# Side-chain choices in a minibinder for a DUF1064 protein

The target is a DUF1064 domain-containing protein from Ligilactobacillus pobuzihii: MLDGYRFDSQQEASFYRQFIRGKCQQVSVHRPIRIIEPYQLGGTDCKGHDYKPDFVVIDQSGRGHLIDVKNSFTGYGVKADARLRFALIQSTQNQPVEVVIPRKGWFWLKIMDTKKKFEPIKMTSLDYDIHDYIGQ

The starting minibinder has 89 residues: GEEQVVTVRKSGGRFPFTFKDDDIDDAMKVLQAMNKVVREVERSSSESDEPEKVIIRYRRRGDSYDIELDFYNKNGRKVDSRKITVKVQ

Backbone model:
Amino acid sequence: MLDGYRFDSQQEASFYRQFIRGKCQQVSVHRPIRIIEPYQLGGTDCKGHDYKPDFVVIDQSGRGHLIDVKNSFTGYGVKADARLRFALIQSTQNQPVEVVIPRKGWFWLKIMDTKKKFEPIKMTSLDYDIHDYIGQ
Amino acid sequence: GEEQVVTVRKSGGRFPFTFKDDDIDDAMKVLQAMNKVVREVERSSSESDEPEKVIIRYRRRGDSYDIELDFYNKNGRKVDSRKITVKVQ
């Protein structure tokens, strides 16, 4: 437990310690975001679905980040259900999911589900505008 | 709700917006919308019309924020004005 948060992995704790703690306006850990509202199928009620990014962050420049920490970008690191959840939140809320792999003092950054391959980018902080990399 | 007025000056090539809302999702939506407006204004501006200051007027109305952004260049001349509504609930 770090700063009152319970992280699911050492990679999450590492990313928080290195790039979020003391460096962001706001952070929420494991906050559920509604991606599919409850709905009717004929006369039958169907439940909604949430996505829980590892972090929701407002950086010091007032930019929002949805962050998902992974060990790798391969199919072992990012499974099909995660990719579908990323596509749902990105398409329905026009908010990128920033998939990151932390290292010592820096991290890889990738946006999944792009038509043109997004080559991972080396970053040293969250102080960036993702639209510089994906367009406006 | 009551109208709030905030003046933000460009620093380090960016407008360092802050926005107070108890719900981080609502704050994210507002900040995303305002940063999109800044990108649009900057993309359409000439070098002499580069915005250096923005005055933001905003008010909560039910499930939405009404926001007006007035942009000024280094000489104090208004170079753009945008009005947006951001649904947060």

The binder's first helix lies across target strand residues including V56, I58 and L66, with charged target residues R31 and D129 toward either end. All structures and outcomes here are computed, not measured. Substitutions are always in the binder, and each variant is compared with the reference, meaning the best design so far.

## 1. Position 31

Introduce L to I at position 31 and you get a large predicted decline in binding. The helix leucine rests against target I58 and G62, and the variant yields no reliable pose. Isoleucine branches closer to the backbone, which may be awkward here.

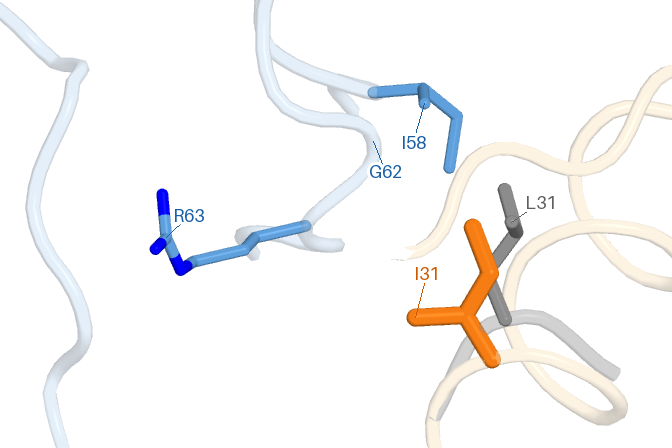
L to I at position 31 near target I58, G62 and R63, with the old side chain gray, the new one orange and target residues blue. The close-ups each come from a single predicted structure, whose polar contacts are dashed; a bond that most other predictions lack is treated as absent in the text.

## 2. Positions 14, 28, 39 and 43

Take R to Y at position 14, M to T at 28, R to Y at 39 and R to H at 43: in a word, the prediction is worse, and by far. Salt bridges to target D127 and D129 are given up, and the methionine covering target V56, I58 and L66 is shortened. With no dependable pose, I can't apportion blame.

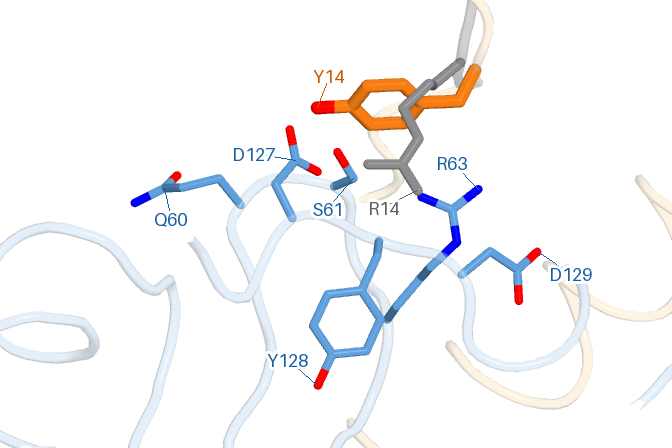
R to Y at position 14, overlaid on the earlier pose, near target S61, R63 and D127.

## 3. Positions 23, 24, 32 and 39

After D to E at position 23, I to M at 24, Q to N at 32 and R to D at 39, the binder is predicted to hold on much more loosely. No convincing pose emerges. An acid replacing the arginine beside target D129 could cause repulsion, but all four positions originally touch the target.

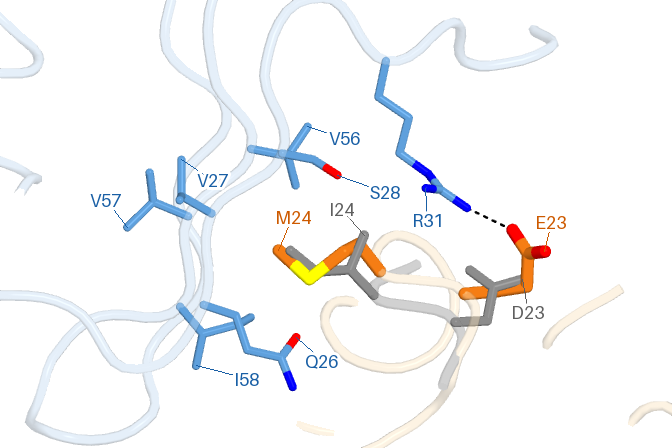
I to M at position 24 and D to E at 23, near target R31, V56 and I58.

## 4. Position 18

Modeled here is T to H at position 18, which appears to leave binding unaffected. Both loop side chains lean on target Q25, so the ring seems to add nothing. Threonine stays.

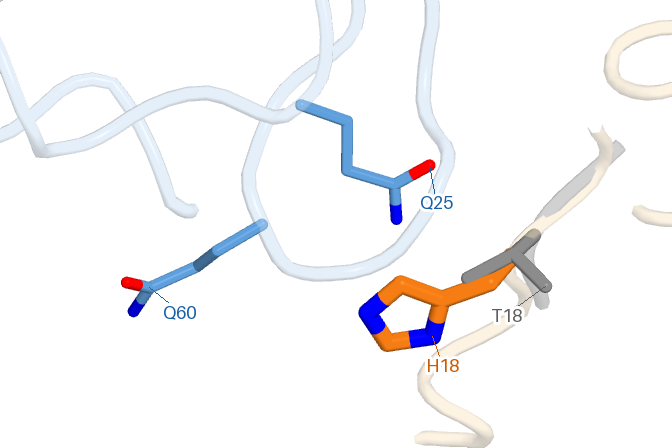
T to H at position 18, near target Q25 and Q60.

## 5. Position 25

The thing to know about D to I at position 25 is that it greatly strengthens the predicted interaction. The helix aspartate forms a salt bridge with target R31, while isoleucine keeps touching that arginine and also reaches target I33 and V56. Covering this greasy patch is apparently worth more than the charge pair. This becomes the reference.

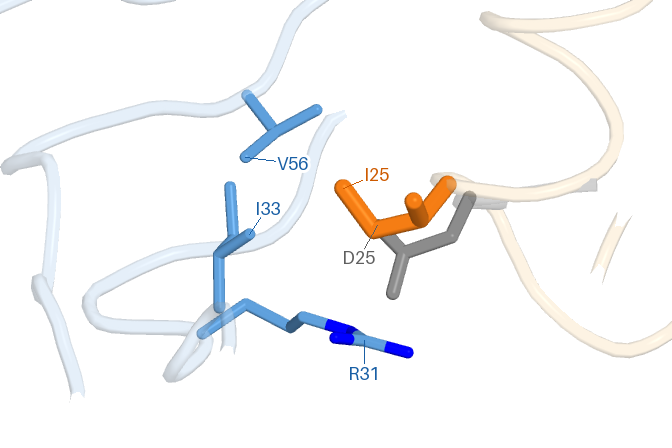
D to I at position 25, near target R31, I33 and V56.

## 6. Position 35

The N to Y variant at position 35 is a weaker predicted binder than the reference. The helix position's hydrogen bond shifts from the backbone of target G62 to that of S61, and binder F17 loses its own backbone bond to S61. Tyrosine may be too long to share that loop.

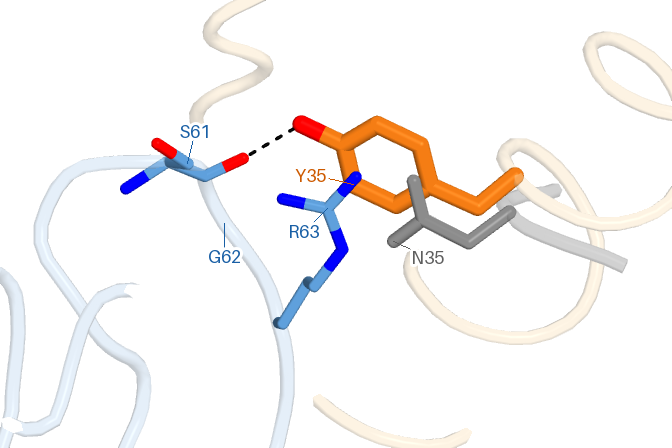
N to Y at position 35, near target S61, G62 and R63.

## 7. Positions 4, 11, 32 and 35

Introduce Q to E at position 4, S to K at 11, Q to N at 32 and N to H at 35, and predicted binding improves. Positions 4 and 11 make no lasting target contact. Binder N32 keeps the hydrogen bond to target Q95 and switches backbone partners from N94 to G64. Binder H35 bonds to the backbone of target S61 as well as G62, and touches R63. These contacts plausibly help, though no substitution is isolated. All four carry forward.

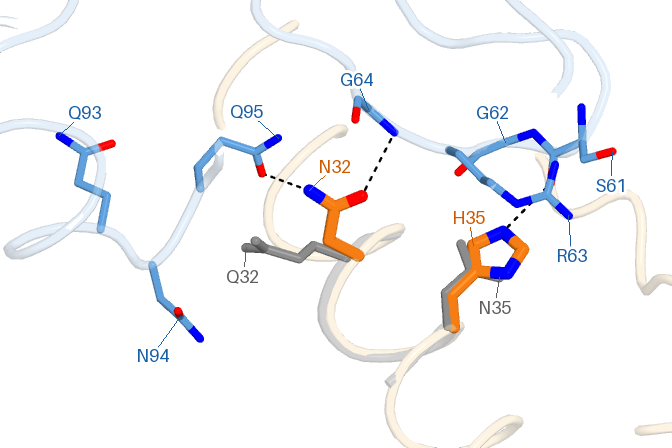
Q to N at position 32 and N to H at 35, near target S61, G62, G64 and Q95.

## 8. Positions 17, 25, 35 and 39

Summing up F to N at position 17, I to W at 25, H to E at 35 and R to Q at 39, the prediction is much worse. Tryptophan reaches target L66, Q93 and Q95 but leaves V56. Positions 17 and 35 lose their hydrogen bonds, the glutamate sits near like-charged target D129, and position 39 disengages. Any of these could contribute.

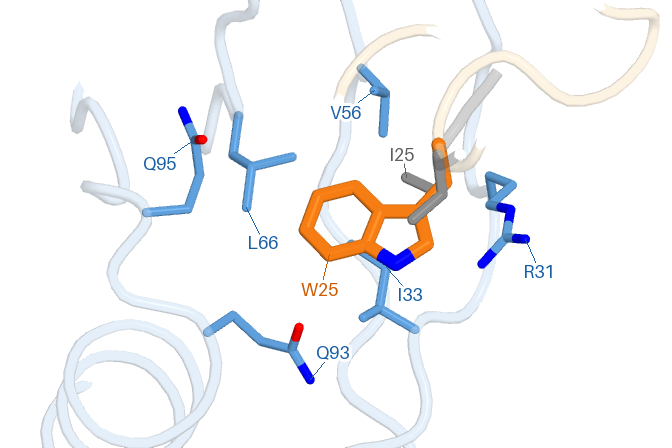
I to W at position 25, near target R31, I33, V56 and L66.

## 9. Position 24

After I to D at position 24, the modeled grip is far looser. The helix isoleucine nestles among target Q26, V27, S28, V56 and I58. Aspartate gains a hydrogen bond to S28 and a salt bridge to R31, but these apparently cannot repay the lost nonpolar contact.

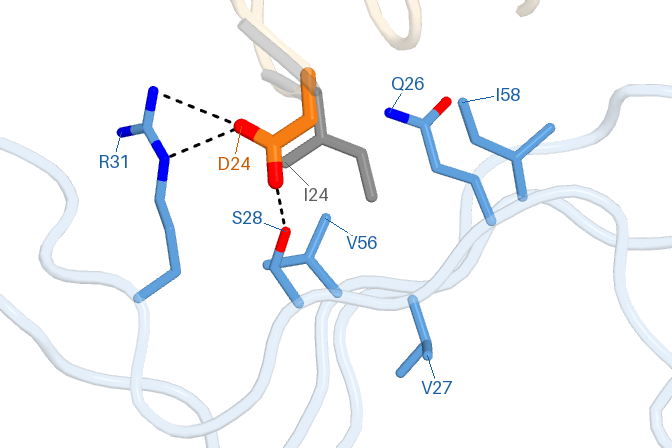
I to D at position 24, near target S28, R31, V56 and I58.

## 10. Position 23

Here the model has D to H at position 23, which appears to impair binding. The loop's salt bridge to target R31 becomes a simple hydrogen bond, suggesting that the negative charge matters.

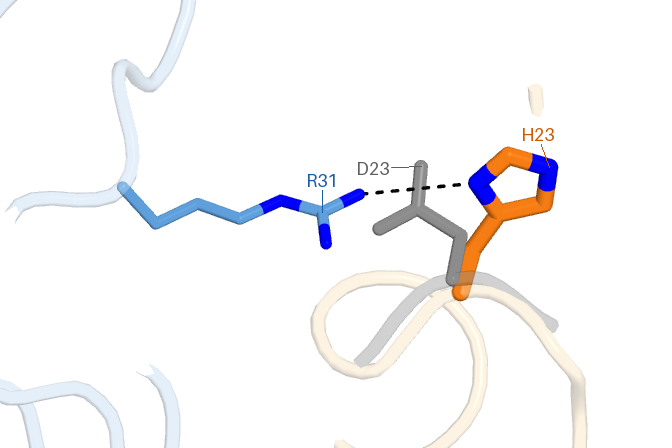
D to H at position 23, near target R31.

## 11. Position 31

What to know about L to G at position 31 is that it strengthens the predicted interaction. Glycine only grazes target G62, and binder M28 and H35 each give up a contact. However, binder A27 now meets target I58, and binder F17 gains a backbone bond to G62. Removing bulk may let the surfaces settle together, which fits the isoleucine result too. This is the new reference.

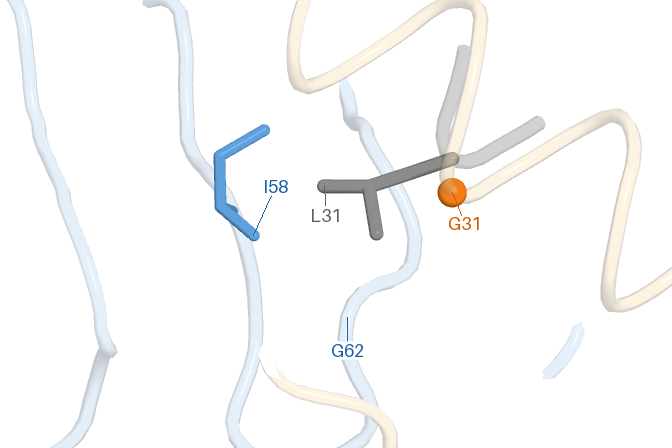
L to G at position 31, near target I58 and G62.

## 12. Position 40

The E to L variant at position 40 is predicted to bind much like the reference. Neither helix side chain consistently touches the target, so glutamate stays.

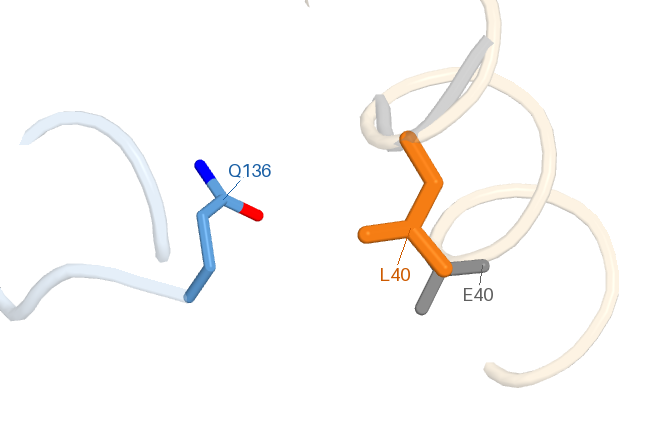
E to L at position 40, with target Q136.

## 13. Positions 15, 36 and 39

Introduce F to E at position 15, K to F at 36 and R to F at 39, and predicted binding falls sharply, with no trustworthy pose. Of the old residues, only R39 engages the target substantially, through D129, H131 and Q136. Its loss is my suspect, though burying less of the binder's F15 could also matter.

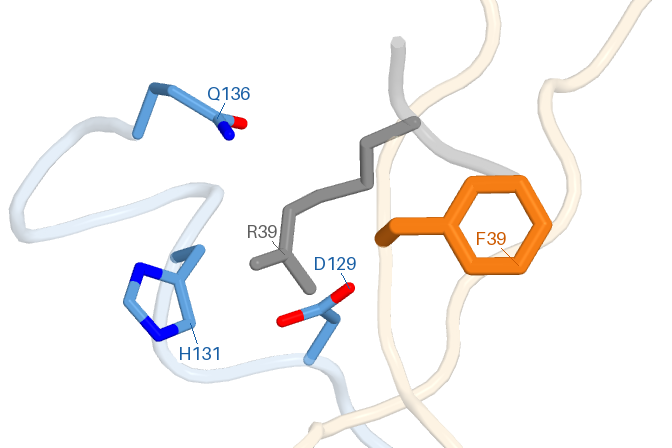
R to F at position 39, overlaid on the earlier pose, near target D129, H131 and Q136.

## 14. Position 25

In a word, I to V at position 25 is predicted to be neutral. Valine retains target R31 and I33 but falls short of V56, so that contact looks dispensable. Isoleucine stays.

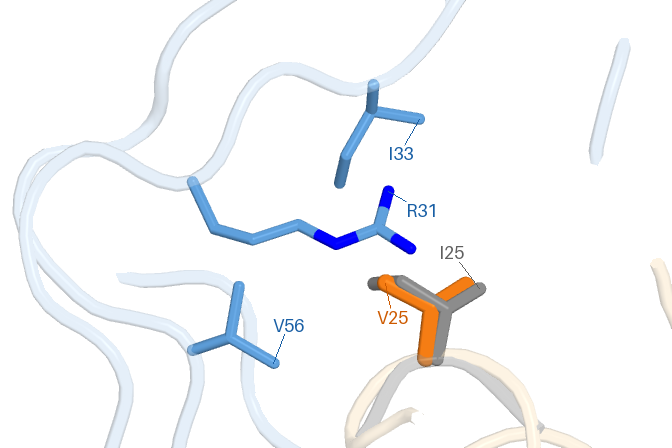
I to V at position 25, near target R31, I33 and V56.

## 15. Positions 17, 25, 36 and 39

After F to M at position 17, I to V at 25, K to L at 36 and R to M at 39, the predicted hold is much looser. Both L36 and M39 of the binder touch target H131 and Q136, but the salt bridge to D129 and hydrogen bond to Q136 vanish, as does position 17's backbone bond to target G62. Valine alone was neutral, which points toward the other substitutions.

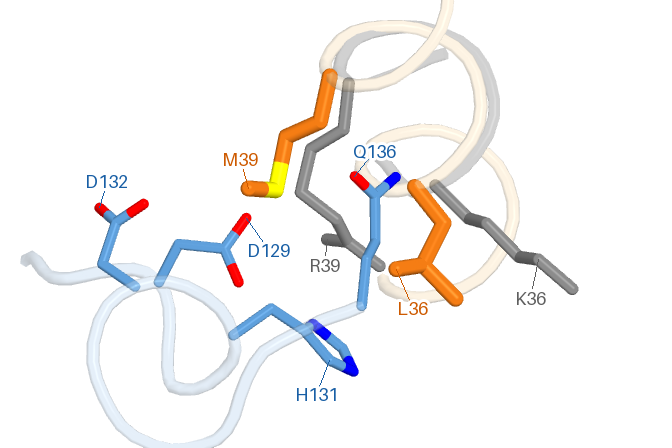
R to M at position 39 and K to L at 36, near target D129, H131 and Q136.

## 16. Position 32

Modeling N to L at position 32 suggests severely impaired binding. Asparagine hydrogen-bonds to target Q95 and the G64 backbone. Leucine is similar in size but can make neither bond and merely brushes the target, so polarity is probably what counts.

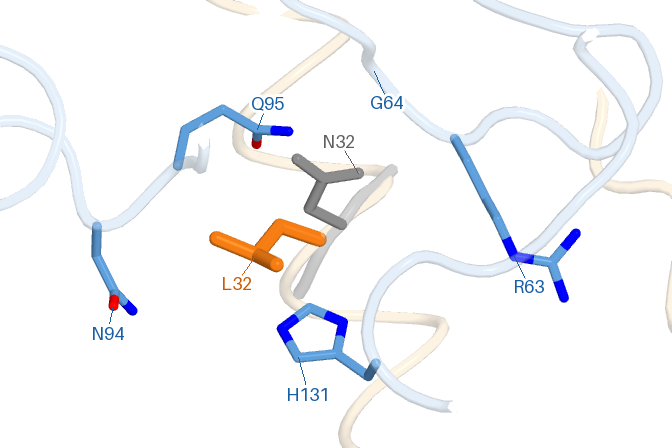
N to L at position 32, near target G64, N94 and Q95.

## 17. Position 24

The point about I to L at position 24 is that it weakens the predicted interaction. Leucine touches the same target residues, so its own contacts don't explain this. Binder A27 does lose target I58, hinting that shape matters as well as greasiness.

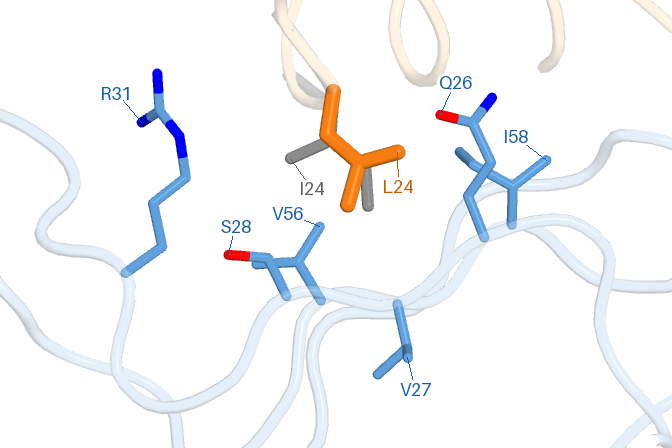
I to L at position 24, near target V27, V56 and I58.

## 18. Positions 26, 50 and 54

The variant with D to N at position 26, E to L at 50 and V to I at 54 is a stronger predicted binder. These helix, loop and strand positions make no steady target contact before or after, so contacts offer no explanation. All three are kept.

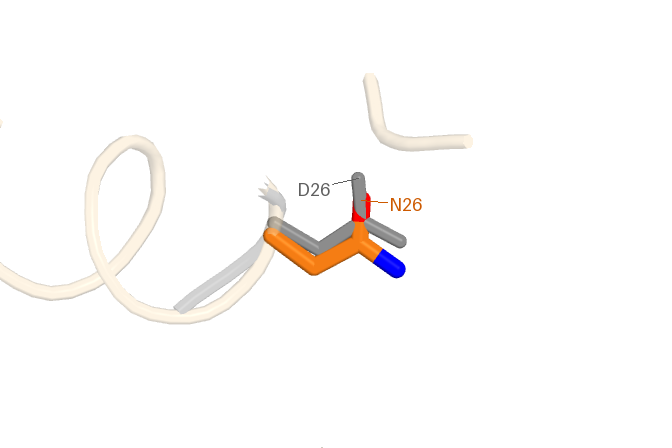
D to N at position 26, with no target residue close enough to draw.

## What this target wants

The best design combines variants 5, 7, 11 and 18, and is predicted to bind far better than the start, in a confidently modeled pose: GEEEVVTVRKKGGRFPFTFKDDDIINAMKVGNAMHKVVREVERSSSESDLPEKIIIRYRRRGDSYDIELDFYNKNGRKVDSRKITVKVQ

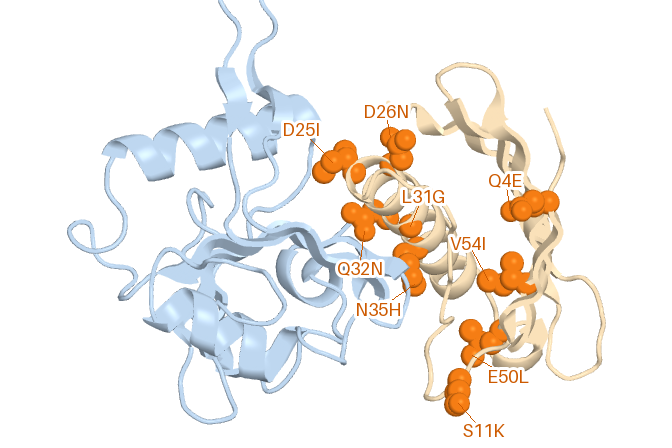
The final complex, with the target pale blue, the binder pale orange and side chains that differ from the start as orange spheres.

The predictions favor a nonpolar center on the binder's first helix: isoleucine at 24 against target V56 and I58, and isoleucine or valine at 25 against target I33. Binder A27 and M28 extend that surface, though neither was varied alone. At 31, they prefer glycine to leucine or isoleucine.

Around the center, they favor polar partners: aspartate at 23 for target R31, and asparagine at 32 for target G64 and Q95. Histidine at 35 and the backbone of binder F17 engage the target's S61 loop, although the histidine arrived with other changes. Arginine at 39, paired with target D129, looks worth keeping, since every variant replacing it fared far worse, albeit always alongside other substitutions.

The models argue against aspartate at 24 or 25, even when it makes a salt bridge, and against histidine at 23, leucine at 24 or 32, and tyrosine at 35.